# Substitutions in a minibinder against a CBS domain-containing protein

The binder covered a largely hydrophobic surface, edged with charged residues and built from three helical stretches and nearby loops. This surface belonged to the target, a CBS domain-containing protein from unclassified Candidatus Melainabacteria.

Target sequence: MIAKTKQFTVRDFMQRNVFTTEPNQTIFSVSVLMASKNIGAVPIVQEDGTFIGIITDRDIVIRCNALGKDPNRTKVCECLTANPTRTVPSHSITDAVKLMSDFGTRRLPVVENDKLIGIISIADIAKASAFCPNEKYPDETCILIDIAKELQKSSHLEHSCISCHL

Starting 77-residue binder: SDEYYADAFIKALIDRKERAKYSAKELEKGMKAFLNSKKAQKKYKKDIEEFLKSKGVDMTAEEFIELLRLLYKVLSQ

A model of the two together, with the target as the first chain:
Amino acid sequence: MIAKTKQFTVRDFMQRNVFTTEPNQTIFSVSVLMASKNIGAVPIVQEDGTFIGIITDRDIVIRCNALGKDPNRTKVCECLTANPTRTVPSHSITDAVKLMSDFGTRRLPVVENDKLIGIISIADIAKASAFCPNEKYPDETCILIDIAKELQKSSHLEHSCISCHL
Amino acid sequence: SDEYYADAFIKALIDRKERAKYSAKELEKGMKAFLNSKKAQKKYKKDIEEFLKSKGVDMTAEEFIELLRLLYKVLSQ
């Protein structure tokens, strides 16, 4: 009789449906994608799925806007962050969170054989079955998601009050 | 007290019925208090191990507590 144990790996909790862009798309087009999907970081893939890097709203500000470049003529490949911190599907959830902590990010691209296969976020990890009710009944409140919302709420309110007094 | 909140967090984590007794703010304070208290961590080691076993999770209590510490650090950024 073989005892089964549940492993908490990146593959188990990563999101597979990811909004991406391509190296030859314009900065304007990726900016529209960011706005319409309310996201600040977009993985860059070739047509065959090969992971190239990530373009962020900060990259656009620093490497396009600040240099006076035209977003309608500037390509994503000119402004991207190459070789960003990534994880692999076989990493443990703890390995992934350690990478997030070490590199100051809440999301990691998941790469296998140079292909982007998903993204794992701190929210995905907080939804891991050890911290949440049964996934089959998702209307139950997850303790770590509630804590995360509380931490974000307090930080947001503080910044709003300070900026109003400038 | 910090001990009250640390106890509340672990009770709410392990027992779904206990979760409803506390606000998200109380649970956040409890998570922080638990992670800063070696006494609370030792007190609940067996309960955490039983909880993880009941979920089929292959992780020691020490590994689980380190995961919680890293999660709190990232969520607090």

All structures and binding outcomes here were predicted by computer, and none was measured. Each variant was built on and compared with the parent, the best design up to that point. Substitutions always refer to the binder.

## 1. Leu71Lys

Leu71, in binder helix 5, lay against target Val97, Ile122 and Phe131. With lysine there, predicted binding fell sharply relative to the parent. The variant could not be placed reliably on the target, probably because burying a charge among nonpolar side chains is costly.

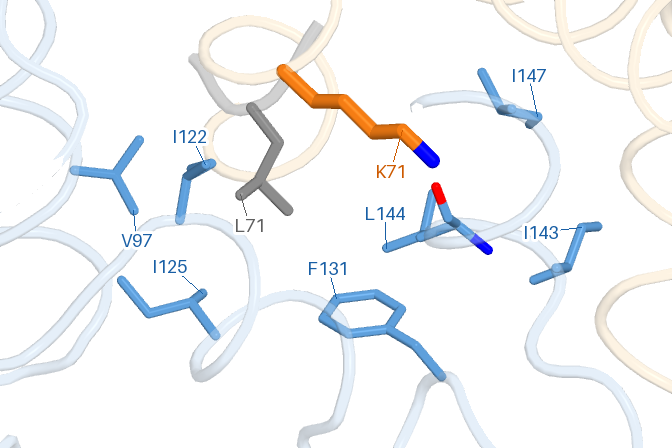
Leu71Lys overlaid on the parent's pose near target Val97, Ile122 and Phe131, with the old side chain gray, the new one orange and target residues blue. Each close-up shows one of several predicted models, with close polar atoms joined by dashes; the description keeps to bonds found in a majority of the models.

## 2. Met31Ile

Met31, in helix 3, contacted target Leu144 and Ile147. Isoleucine was predicted to hinder binding. The resulting arrangement was uncertain, but a shorter, branched side chain may have lacked the reach and flexibility of methionine.

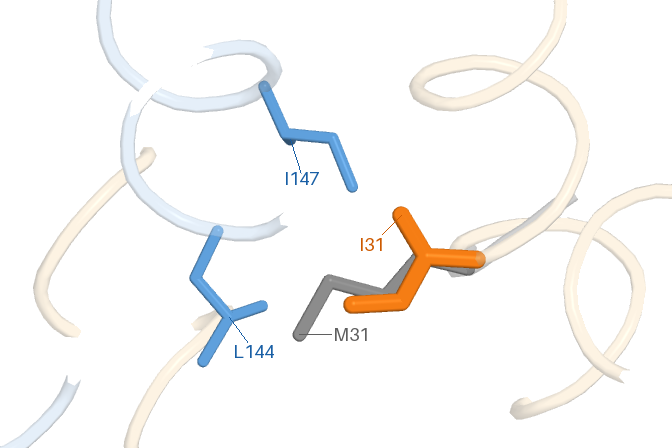
Met31Ile beside target Leu144 and Ile147.

## 3. Leu70Ser

Leu70, in helix 5, rested against target Val97 and Lys98. Serine yielded a binder expected to grip the target less firmly than the parent. No dependable pose emerged; the small polar side chain presumably gave up hydrophobic contact with the valine and the lysine's carbon chain.

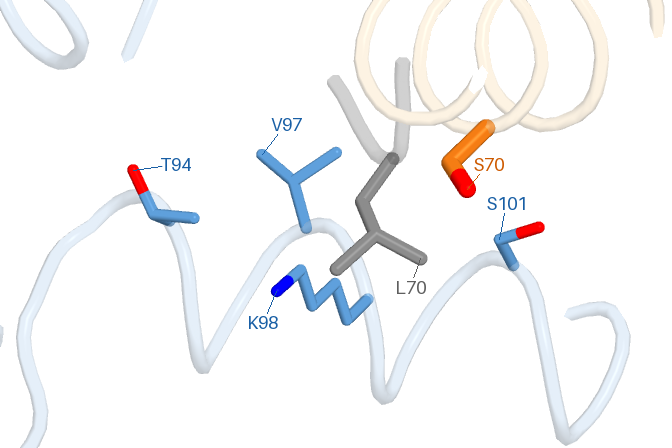
Leu70Ser near target Thr94, Val97, Lys98 and Ser101.

## 4. Val74Glu

Val74, in helix 5, sat among target Met100, Ser101, Arg106 and Ile122, and its backbone hydrogen-bonded to Arg106. The glutamate variant underperformed the parent by a wide margin in predicted binding. Its placement was unresolved. Despite the nearby arginine, this enclosed site seemed ill suited to a longer, charged side chain.

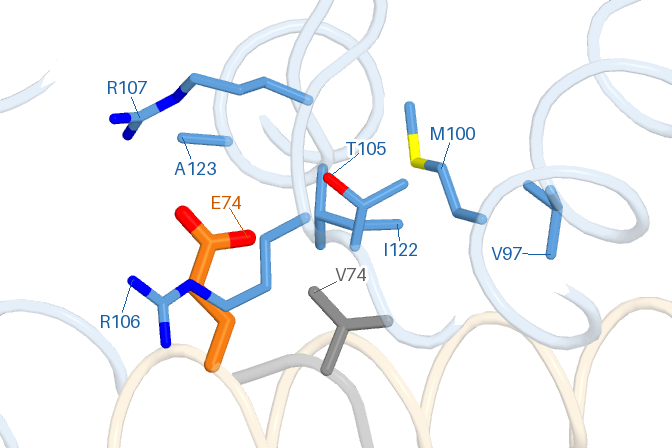
Val74Glu among target Val97, Met100, Arg106 and Ile122.

## 5. Leu71Ala

Alanine replaced the leucine that met target Val97, Ile122 and Phe131. The computed result was a severe impairment, with no trustworthy binding geometry. Alanine probably left a cavity, which together with the lysine result suggested that the site needed nonpolar bulk.

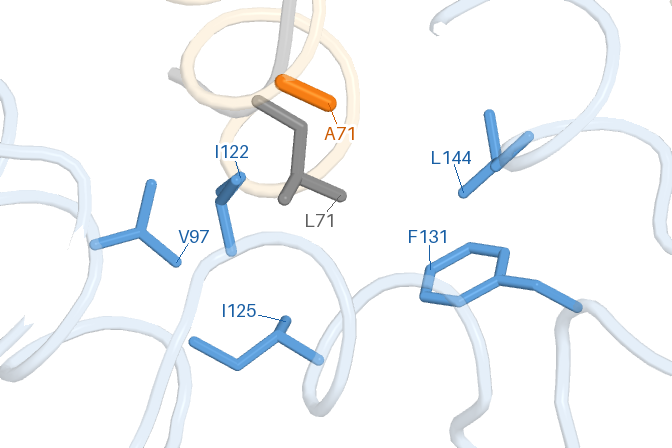
Leu71Ala overlaid on the parent's pose near target Val97, Ile122, Ile125 and Phe131.

## 6. Leu27Glu

Leu27, in helix 3, lay across target Ile143 and Ile147. After the change to glutamate, modelled binding moved steeply downward. The complex was poorly defined. A carboxylate would be a poor partner for two isoleucines and might also be repelled by target Asp146.

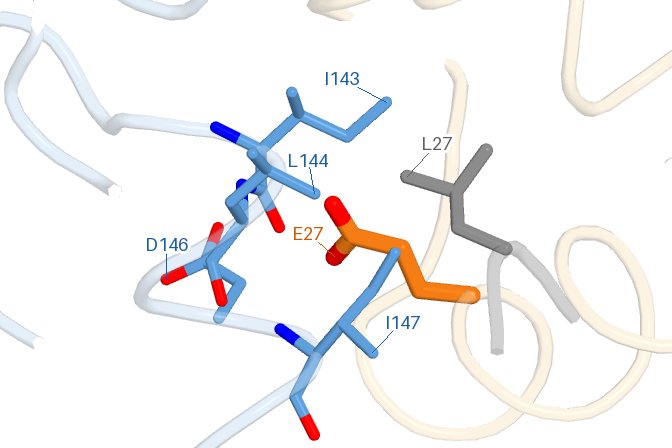
Leu27Glu overlaid on the parent's pose beside target Ile143, Leu144, Asp146 and Ile147.

## 7. Leu13Lys and Leu70Ile

Leu13, in helix 1, touched target Ile143, while Leu70 touched target Val97 and Lys98. Together, the substitutions were predicted to hinder binding greatly. No credible pose was found. A new charge at a hydrophobic contact was a plausible cause, but altered branching at position 70 could also have contributed, and neither substitution was tested alone.

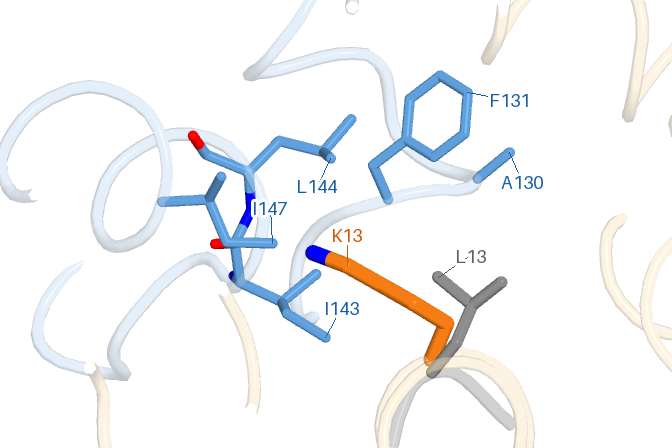
Leu13Lys overlaid on the parent's pose near target Ala130, Phe131 and Ile143.

## 8. Val74Trp

Tryptophan replaced the valine enclosed by target Met100, Ser101, Arg106 and Ile122. The variant was expected to hold the target far less firmly than the parent. Its position on the target was unclear. The indole ring was probably too large, so both substitutions here pointed to a pocket suited to a compact, uncharged residue.

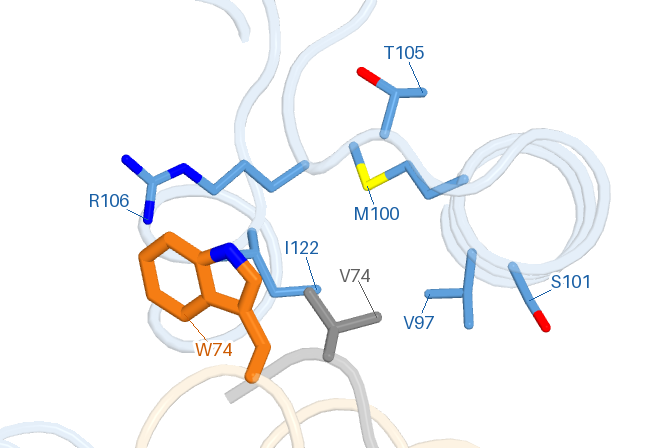
Val74Trp among target Met100, Ser101, Arg106 and Ile122.

## 9. Ala24Gln

Ala24, in helix 3, sat against target Asp146. The glutamine variant fell well short of the parent in predicted binding. It had no reliable pose, and the parent's contacts did not explain so large a loss.

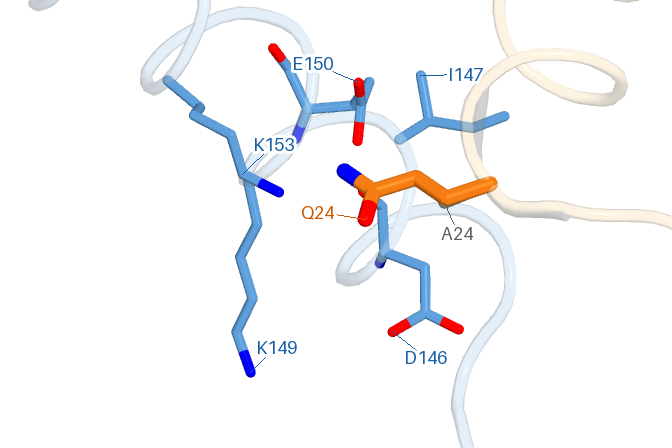
Ala24Gln overlaid on the parent's pose near target Asp146, Lys149 and Glu150.

## 10. Glu28Ala and Leu75Ile

Glu28, in helix 3, contacted target Ile147 and Leu151. Leu75, in helix 5, contacted target Ile122 and Ala148, with a backbone hydrogen bond to Arg106. The pair was a probable improvement in computed binding, and this variant became the parent.

Ala28 touched target Glu150 and Leu151. Ile75 kept the Ala148 contact and the Arg106 bond, traded Ile122 for Leu151, and added a backbone hydrogen bond to target Gln152. Binder Arg19 also gained a salt bridge to target Asp146. Removing an acid near Glu150 or reshaping the packing at position 75 could have helped, but their effects were not separated.

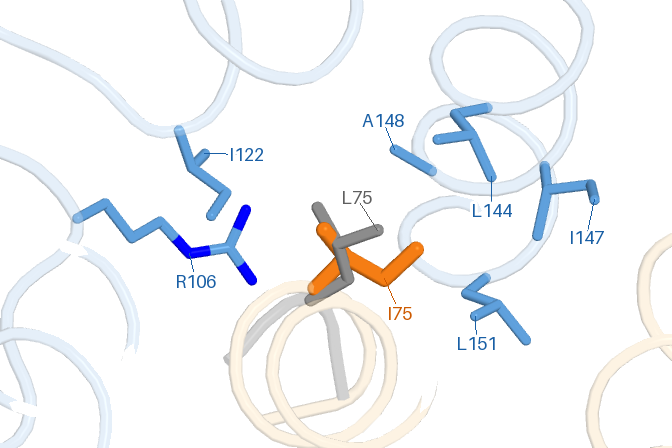
Leu75Ile near target Arg106, Ile122, Ala148 and Leu151.

## 11. Leu71Ile

Isoleucine replaced its isomer at the site formed by target Val97, Ile122 and Phe131. Predicted binding moved upward, and the substitution was carried forward. The partners were unchanged, so the contacts alone did not explain the gain. Unlike lysine or alanine, isoleucine preserved the nonpolar bulk, and its shape may have fitted better than leucine's.

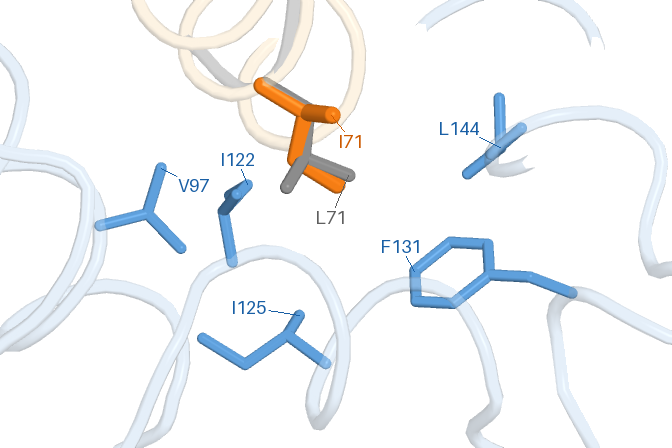
Leu71Ile among target Val97, Ile122, Ile125 and Phe131.

## 12. Lys73Trp

Lys73, in helix 5, hydrogen-bonded to target Ser101. Tryptophan was predicted to hinder binding severely. Trp73 nevertheless kept a hydrogen bond to Ser101 and leaned against it, while binder Lys55 gained contact with target Pro133. These contacts offered no explanation, although a large aromatic ring may have been unsuited to this polar spot.

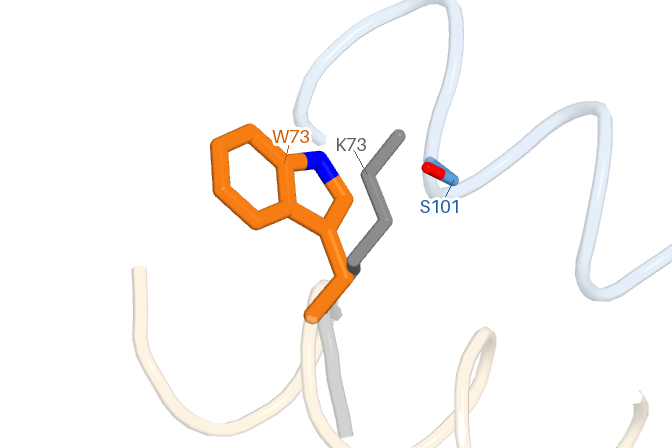
Lys73Trp beside target Ser101.

## 13. Phe64Tyr

Phe64, in helix 5, lay against target Phe131. Tyrosine yielded a binder expected to grip much more firmly, and this variant became the parent.

Tyr64 hydrogen-bonded to the backbone of target Ser129. Binder Phe51 shifted from target Ala130 to Phe131, and binder Phe9 and Leu13 gained contacts with target Leu144 and Ala130, respectively. The added hydroxyl probably anchored the ring to the target's main chain and let the surrounding hydrophobic residues settle.

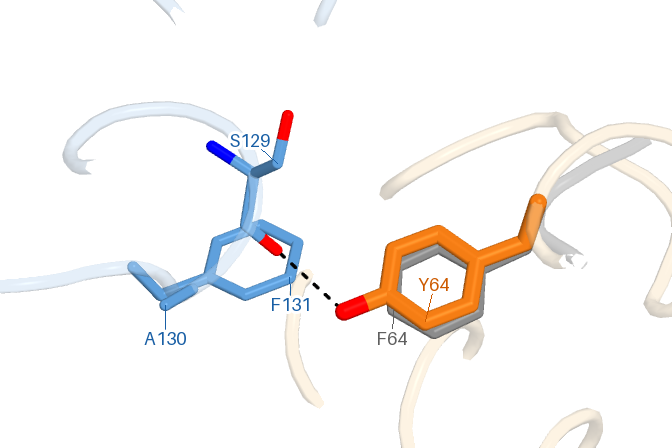
Phe64Tyr beside target Ser129, Ala130 and Phe131.

## 14. Ala24Arg

Arginine replaced the alanine adjoining target Asp146. In predicted binding the variant performed like the parent, which was retained. Arg24 formed a salt bridge with Asp146 and reached target Glu150, but the cost of ordering and desolvating it may have cancelled any benefit. Its tolerance argued against size alone explaining the glutamine result, although the parents differed.

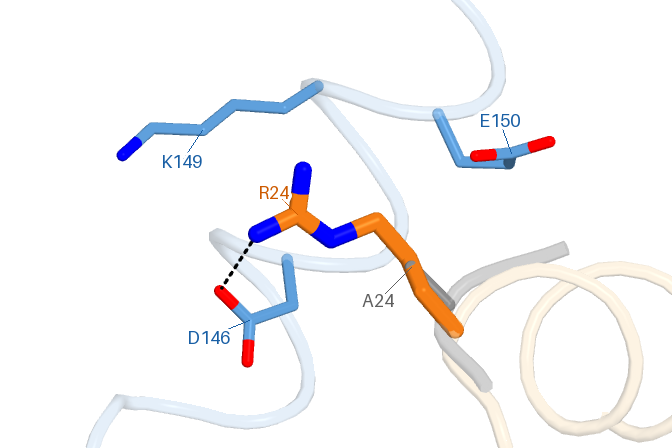
Ala24Arg near target Asp146, Lys149 and Glu150.

## 15. Ala28Arg

Ala28 touched target Glu150 and Leu151. Arginine was a probable wash in the prediction and was not kept. Arg28 held both contacts and added target Ile147; binder Ser76 gained Leu151, while binder Lys25 lost Glu150. The position apparently had room for a long side chain without rewarding it.

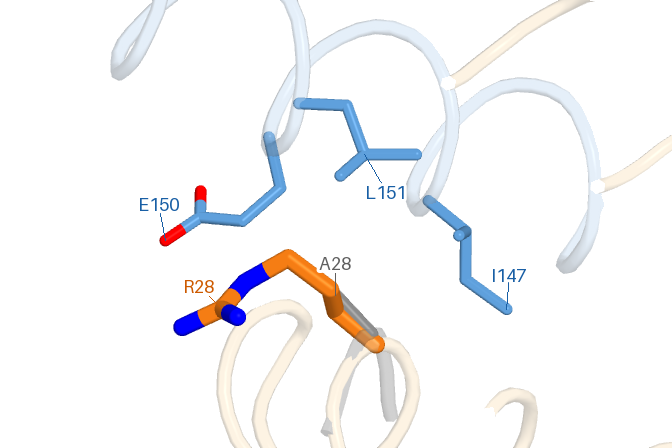
Ala28Arg beside target Ile147, Glu150 and Leu151.

## 16. Tyr64Ser

Tyr64 hydrogen-bonded to the backbone of target Ser129. With serine, modelled binding moved downward, and tyrosine was retained. Ser64 touched target Phe131 but lacked the bond, and the new contacts that binder Phe9 and Leu13 had made alongside tyrosine disappeared. A hydroxyl evidently needed the ring's reach to engage Ser129.

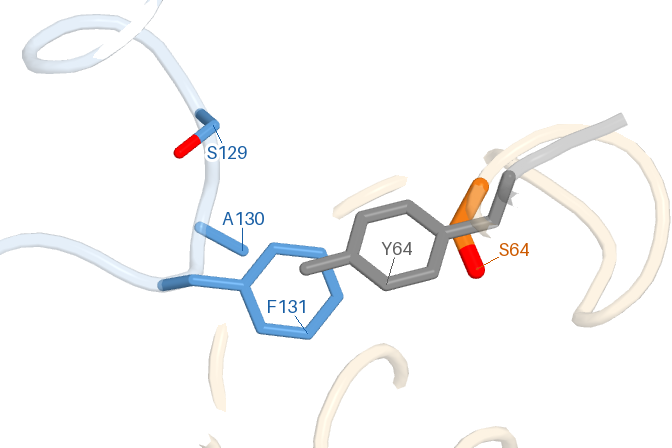
Tyr64Ser beside target Ser129, Ala130 and Phe131.

## 17. Ala12Val

Ala12, in helix 1, only grazed target Ile143. Valine was predicted to be binding-neutral and was not adopted. Val12 made fuller contact with Ile143, but binder Arg19 lost its own contact with that residue, suggesting that packing was merely redistributed.

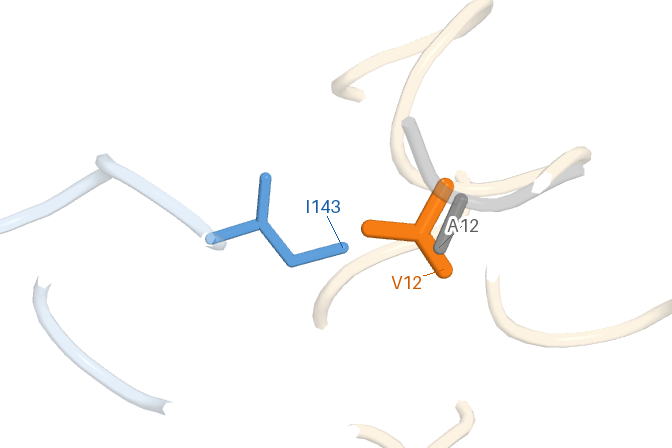
Ala12Val beside target Ile143.

## The final design and the target's preferences

The best design was variant 13, carrying Glu28Ala, Phe64Tyr, Leu71Ile and Leu75Ile. Its interface was modelled with confidence, and its predicted binding far exceeded that of the starting binder.

Final sequence: SDEYYADAFIKALIDRKERAKYSAKELAKGMKAFLNSKKAQKKYKKDIEEFLKSKGVDMTAEEYIELLRLIYKVISQ

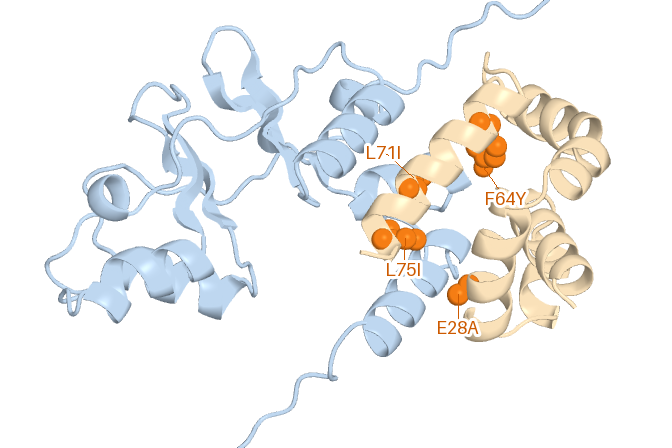
The whole final complex, with the target pale blue, the binder pale orange and side chains differing from the start shown as orange spheres.

The predictions favored hydrophobic side chains of well-matched shape on two binder helices. On helix 5, these were leucine at 70 against target Val97 and Lys98, isoleucine at 71 (finally against target Ile122 and Ile125), and a compact valine at 74. On helix 3, Leu27 and the flexible Met31 covered target Ile143, Leu144 and Ile147, supported by Phe9 and Leu13 from helix 1. Position 64 favored tyrosine, long enough to hydrogen-bond to the target's Ser129 backbone. Ala28 and Ile75 were favored as a pair.

The changes to avoid, according to the predictions, were charges at 27, 71 or 74, small residues at 64, 70 or 71, tryptophan at 73 or 74, isoleucine at 31, glutamine at 24, and Leu13Lys combined with Leu70Ile. Extra contacts at 12, 24 and 28, even a salt bridge, brought no predicted gain.